# An antibody Fv against an actinomycete acyl-CoA N-acyltransferase

The surface covered on this acyl-CoA N-acyltransferase from Actinomycetes combined loops of small residues and accessible backbone with strands bearing valines and charged side chains. In the starting Fv, the heavy chain (HC) lay mainly over the loops and a helix end, while the light chain (LC) reached across the strands to another helix.

Target sequence: MVGALAYRVGADGLEVVSLVAATPGGGVGTALLEAATTTAGEAGLARVWLITSNDNLRALRFYQRRGLRLVGVDRGAVDRARRLKPEIPLVGEDGIPLHDELVLELRTDVDG

Starting Fv: VH: EVQLVESGGGLVQPGKSLKLSCEASGFTFDKYAMHWVRQAPGRGLESVAYIIGKLGERKYADAVKGRFTVSRDNAKNLLFLQMNILKSEDTAMYYCARMGTRRSYWGQGTMVTVSS VL: DIQMTQSPSSLPASLGDRVTINCQASQDVGSRVNWYQQKPGKAPKLLIYYASSLADGVPSRFSGSGSGRDSSFTISSLESEDIGSYYCQQSYSDPYTFGPGTKLEIK

Structure prediction before any mutation:
Amino acid sequence: MVGALAYRVGADGLEVVSLVAATPGGGVGTALLEAATTTAGEAGLARVWLITSNDNLRALRFYQRRGLRLVGVDRGAVDRARRLKPEIPLVGEDGIPLHDELVLELRTDVDG
Amino acid sequence: EVQLVESGGGLVQPGKSLKLSCEASGFTFDKYAMHWVRQAPGRGLESVAYIIGKLGERKYADAVKGRFTVSRDNAKNLLFLQMNILKSEDTAMYYCARMGTRRSYWGQGTMVTVSS
Amino acid sequence: DIQMTQSPSSLPASLGDRVTINCQASQDVGSRVNWYQQKPGKAPKLLIYYASSLADGVPSRFSGSGSGRDSSFTISSLESEDIGSYYCQQSYSDPYTFGPGTKLEIK
């Protein structure tokens, strides 16, 4: 599998639900994100946005390098999810305690 | 500046239809989802419907599904709400809104009164 | 649809009081709760987004907090221009839904 992006449209814009690229370093992931941006523009949506966990430094690096901005934090979101799914680990990637969800967005409503 | 102006409200008998309009200015209309929100006299705010900018994705509150249709004419910067089979509980001030993440723009509303 | 509730429904308070309004969602909405002020005869105005962020031009006496199902809105020192109704709104899932409102009155 080279890569895949799942998305959802709604009043909030185009939400990236998942993005998987087999090869790190941004070629496939960048192309998928650009396609999402084009899709948002064609649908008449003001942003592409997503949620990632606080430990996911790879996603944070990837998205921010491609122009997404942090616009929100759901503090304790993972802690609350763990109450329903206790198998969610206490510690995530790179030894980072897993607590929060971060909201990133790329505006697509800039004057054209 | 962003401006939203609703029109088309009025007095109408139960079971009848009414079409509301909202004229938008001051922004690129087809880049934004648009919302209808209503407020019955002395009551709170209730979302009615939304429609995204171009693709035609739209959703409705349960109370109006099957009776109301939201639409837009992007060439004319108009948002519409077609209200069919009106009931007394549809009596409300109807607002046109652009509800974004950090900013929200509202018209002053148009009053719909459903009474026999 | 996600149901929102608010308490209290009516809040008489004195100038200078600290007032707090609570909001509860029928499911976890994270921090995607907004607060609107509606002055009599006017359209609603956004005050707080993402539970705690002030909208542009909103005085610092207004604040919000919360996550999950529970959020709150606070005016640290009530002023006469704060009379009106206050609504929480979830923006977690479509359609957006509002709480029933809290009418704030000077007693």

Binding was never measured, and all structures and outcomes here were computational predictions. Numbering runs sequentially along each chain, and residues without an HC or LC label belong to the target. Each design was built on, and compared with, the best one so far, called the template.

## 1. HC T101P + LC Y96L

HC T101P + LC Y96L ranked far worse than the starting Fv. HC T101 had hydrogen-bonded to R47, while LC Y96 had rested against A11 and hydrogen-bonded to D12. Both replacements removed a hydroxyl, and proline may also have distorted CDR-H3, but the variant could not be placed reliably on the target.

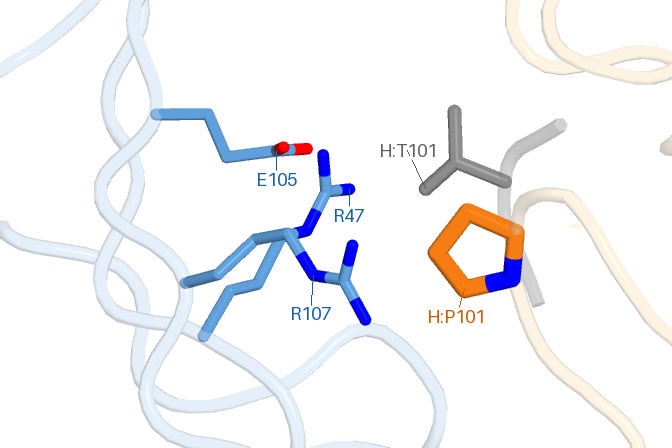
HC T101P beside R47, E105 and R107, with the old side chain gray, the new one orange and target residues blue. Only one of the repeated predictions is pictured each time, with dashes for its possible hydrogen bonds; the text counts only contacts that most of the models share.

## 2. HC G56K

With HC G56K, predicted affinity rose, and this design became the template. Neither glycine nor lysine at this CDR-H2 position touched the target consistently, so direct contacts did not explain the gain.

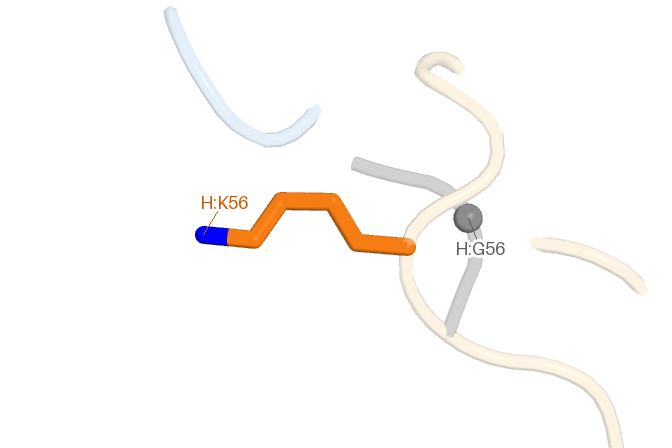
HC G56K, with no target residue near enough to draw.

## 3. LC Y50K

LC Y50K was predicted to destabilize the complex severely. The tyrosine ring in CDR-L2 had lain against G72 and V103, and the lysine variant had no dependable binding mode. A flexible, charged chain was probably a poor cover for this nonpolar strand surface.

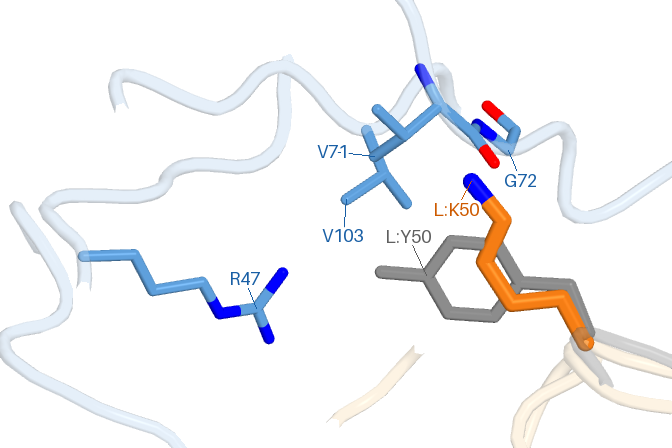
LC Y50K overlaid on the template's pose, with R47, V71, G72 and V103.

## 4. LC D28E + LC S31W

The modelled interaction got much weaker with LC D28E + LC S31W. The glutamate kept the salt bridge to R80 and, like the aspartate, sat near the acidic D74. Tryptophan traded serine's hydrogen bond to the V73 backbone for packing against V73, D74 and V103, while LC Y50 lost contact with G72. The bulky ring may have crowded that tyrosine, although neither mutation was tested alone.

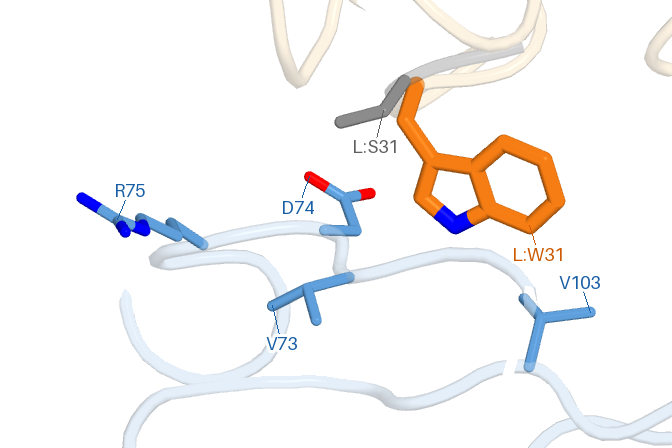
LC S31W among V73, D74, R75 and V103.

## 5. HC Y32R + HC K54L

Predicted affinity fell sharply for HC Y32R + HC K54L. HC Y32 had contacted A46 and hydrogen-bonded to D109, and HC K54 had lain along E42, A43 and G44 at the helix end. Arginine might seem a natural partner for D109, but no reliable complex emerged. Losing either the ring or the lysine could have been responsible.

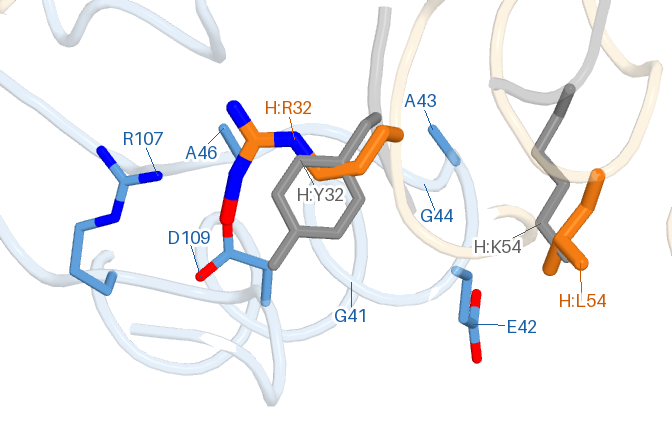
HC Y32R + HC K54L with G41, E42, A43, G44, A46, R107 and D109.

## 6. HC K31P + HC K54R

HC K31P + HC K54R ranked far below the template. Both lysines had made backbone-to-backbone hydrogen bonds, HC K31 with A46 and HC K54 with A43. Arginine preserved the charge, whereas proline restricts the backbone and lacks an amide hydrogen. That made proline the likelier culprit, though the variant's uncertain placement left this unconfirmed.

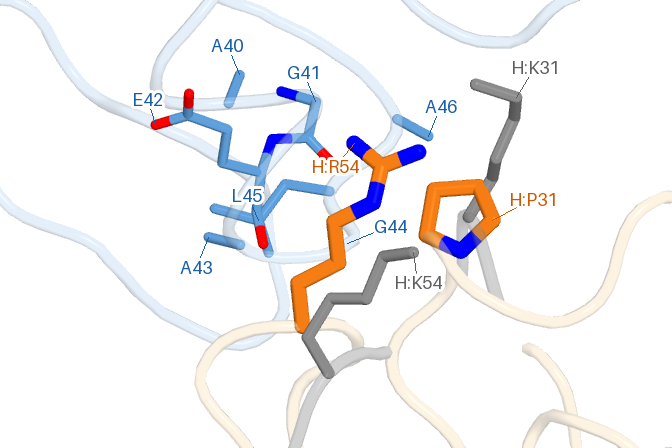
HC K31P + HC K54R overlaid on the template's pose, with target residues A40 through A46.

## 7. HC Y50F + HC L55G

HC Y50F + HC L55G was predicted to stabilize the complex, and both mutations were carried forward. Phenylalanine touched G10 and A11, where the template's tyrosine had touched only A11. HC L55 had no persistent contact in the template, nor did the glycine replacing it. Removing the hydroxyl may have let the ring settle closer, or glycine may have relaxed CDR-H2.

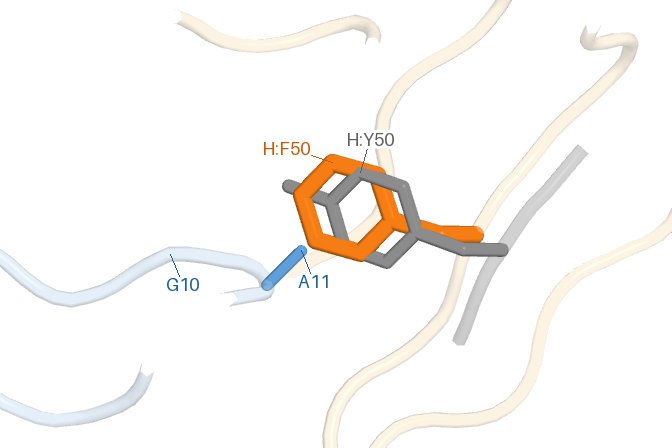
HC Y50F next to G10 and A11.

## 8. HC D30K + HC Y32D

HC D30K + HC Y32D weakened the modelled interaction. HC position 30 only grazed G44 before and after. The new aspartate kept contact with A46 and gained a backbone hydrogen bond to G44, but replaced tyrosine's hydrogen bond to D109 with a probably repulsive pairing of acids. HC R98 gained a salt bridge to D109 while approaching the like-charged R107. The salt bridge from LC R32 to D12 disappeared, as did HC contacts with V9 and G10.

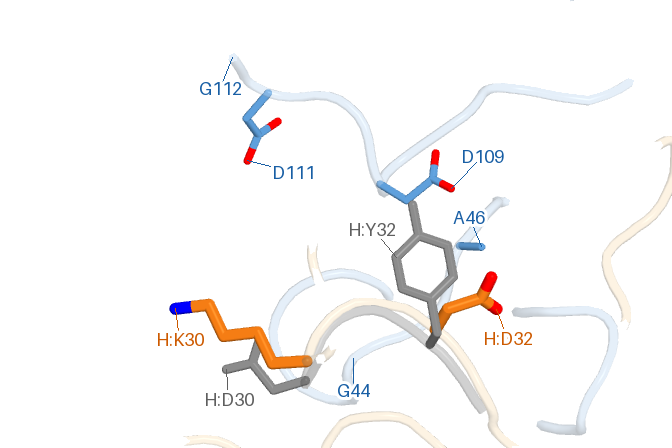
HC D30K + HC Y32D with G44, A46, D109, D111 and G112.

## 9. HC I52E + LC Y50A

A large drop in predicted affinity followed HC I52E + LC Y50A. HC I52 had nestled against A43 and L45, and LC Y50 had covered G72, V73 and V103. The variant's position was unresolved, but putting a charge on one nonpolar patch and uncovering another could each have been costly.

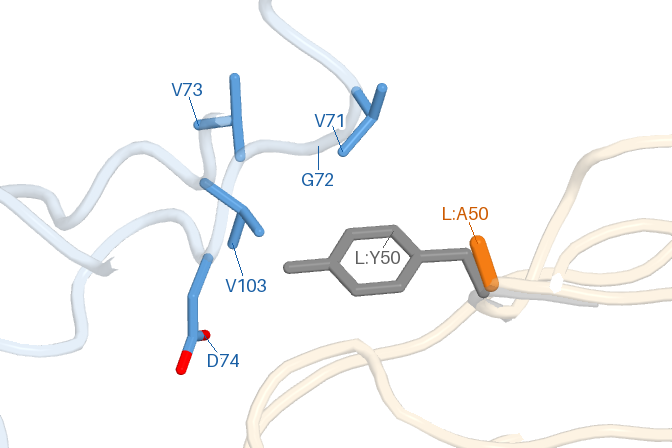
LC Y50A overlaid on the template's pose, with V71, G72, V73, D74 and V103.

## 10. HC Y32Q + HC G53D

HC Y32Q + HC G53D was predicted to be strongly destabilizing. The tyrosine had spanned A46, D109 and D111, and HC G53 had hydrogen-bonded to G44 through their backbones. No trustworthy arrangement was found for the variant. Glutamine may have lacked the ring's breadth, and aspartate may not have fitted where the backbones met.

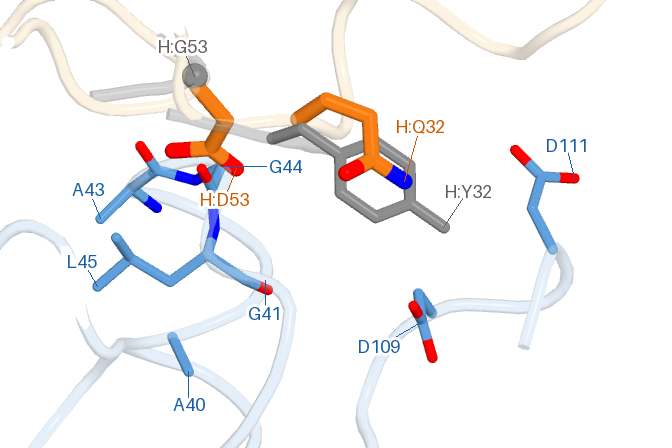
HC Y32Q + HC G53D overlaid on the template's pose, with A40, G41, A43, G44, L45, D109 and D111.

## 11. LC Y96W

LC Y96W left predicted affinity essentially unchanged and was not kept. Tryptophan stayed against A11 and packed against D12 instead of hydrogen-bonding to it. Elsewhere, HC K54 lost contact with E42, and HC R102 came near the like-charged R107. The larger ring may have compensated for the missing hydrogen bond.

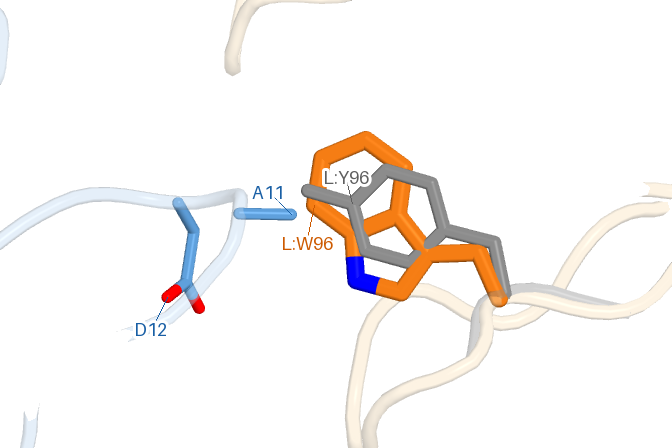
LC Y96W beside A11 and D12.

## 12. HC K31V + HC R102K

For HC K31V + HC R102K, the modelled interaction became far weaker. In the template, HC K31 had leaned on D109, and HC R102 had formed a salt bridge with E105. The new contacts could not be established. Branched valine may have disturbed CDR-H1, or lysine may have lacked arginine's reach and hydrogen-bonding geometry.

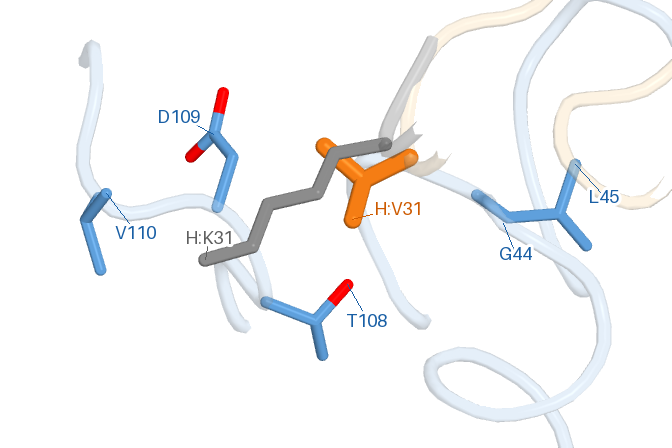
HC K31V overlaid on the template's pose, with G44, L45, T108, D109 and V110.

## 13. HC F27T + LC D28P

HC F27T + LC D28P ranked much worse. HC F27 had only brushed D111, whereas LC D28 had formed a salt bridge with R80, and neither replacement maintained a target contact. HC I52 gained contact with V9. The lost charge pair was a plausible cause, though either mutation could also have reshaped its loop.

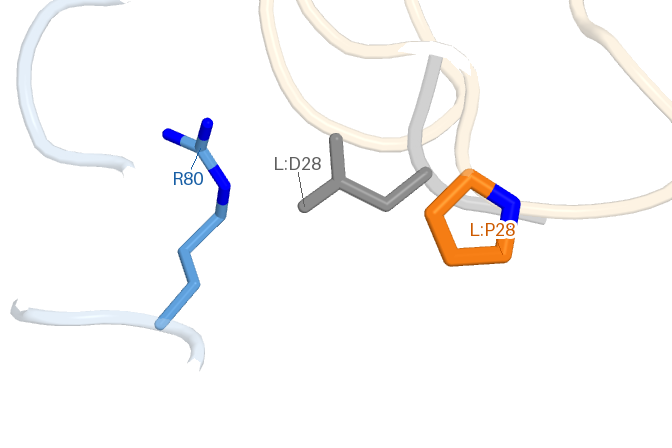
LC D28P shown with R80.

## 14. HC G100L

HC G100L ranked about level with the template, which was retained. Glycine had made no lasting contact, while leucine reached from CDR-H3 to D12 and A46. LC Y96 also gained packing against D12, but HC K54 lost touch with E42, and the added contacts brought no clear net benefit.

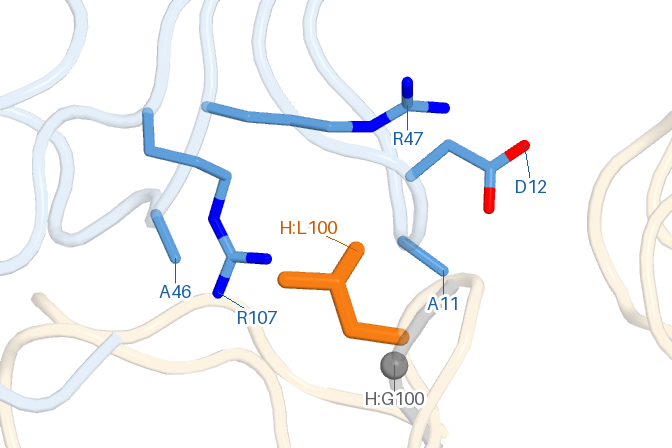
HC G100L among A11, D12, A46, R47 and R107.

## 15. HC G100L + LC S31I

The modelled interaction got stronger with HC G100L + LC S31I, and both entered the template. Leucine contacted D12, A46 and R47. Isoleucine lay against G72, V73 and D74, where serine had only skimmed the last two. LC Y50 exchanged G72 for V71 and hydrogen-bonded to R47, LC S67 gained a hydrogen bond to D74, and HC K54 again lost E42.

Since HC G100L alone had been neutral, LC S31I appeared to make the difference, perhaps by covering the strand without tryptophan's bulk. Whether it needed the leucine was not tested.

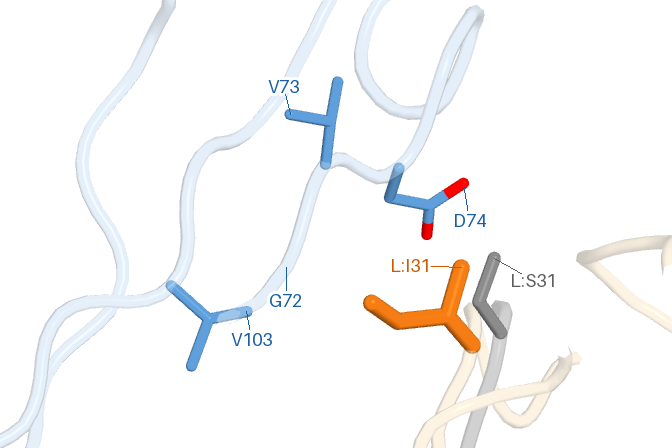
LC S31I with G72, V73, D74 and V103.

## 16. HC D30E + LC Y96W

Predicted affinity held steady with HC D30E + LC Y96W, and neither was adopted. Glutamate, like aspartate, scarcely reached G44. Tryptophan again swapped the D12 hydrogen bond for packing, while LC S67 lost its bond to D74. Either aromatic ring seemed to serve beside A11.

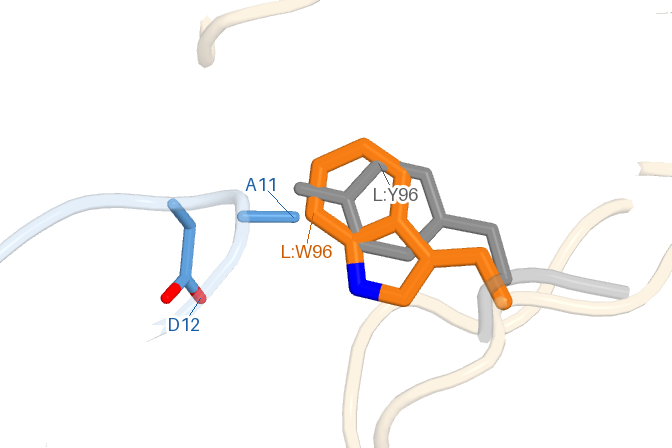
LC Y96W next to A11 and D12.

## The final design and what the target wants

Design 15 was the best overall and ranked far better than the start. It carried HC Y50F + HC L55G + HC G56K + HC G100L + LC S31I, and its interface was predicted with confidence.

Final Fv: VH: EVQLVESGGGLVQPGKSLKLSCEASGFTFDKYAMHWVRQAPGRGLESVAFIIGKGKERKYADAVKGRFTVSRDNAKNLLFLQMNILKSEDTAMYYCARMLTRRSYWGQGTMVTVSS VL: DIQMTQSPSSLPASLGDRVTINCQASQDVGIRVNWYQQKPGKAPKLLIYYASSLADGVPSRFSGSGSGRDSSFTISSLESEDIGSYYCQQSYSDPYTFGPGTKLEIK

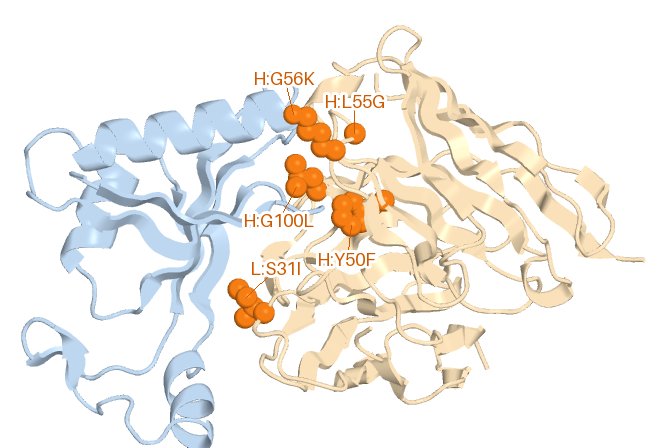
The whole final complex, with the target pale blue, the binder pale orange and side chains that differ from the start as orange spheres.

On the heavy chain, the predictions favored backbone pairing of HC K31, HC G53 and HC K54 with A46, G44 and A43, respectively. Around it, they favored a tyrosine at HC 32 to cover A46 and hydrogen-bond to D109, and nonpolar side chains at HC 50 and HC 52 against A11 and L45. HC K56 helped without a lasting contact.

On the light chain, they favored an aromatic ring at LC 50 and a medium-sized hydrophobic residue at LC 31 over V71 to D74, the latter in the company of HC L100. They also favored aspartate at LC 28 facing R80, and tyrosine or tryptophan at LC 96 beside A11 and D12.

The predictions argued against charges on the nonpolar patches, an acid beside D109, tryptophan at LC 31 and prolines in the contacting loops. Apart from LC Y50K, these warnings rested on paired mutations, so their individual costs remained uncertain.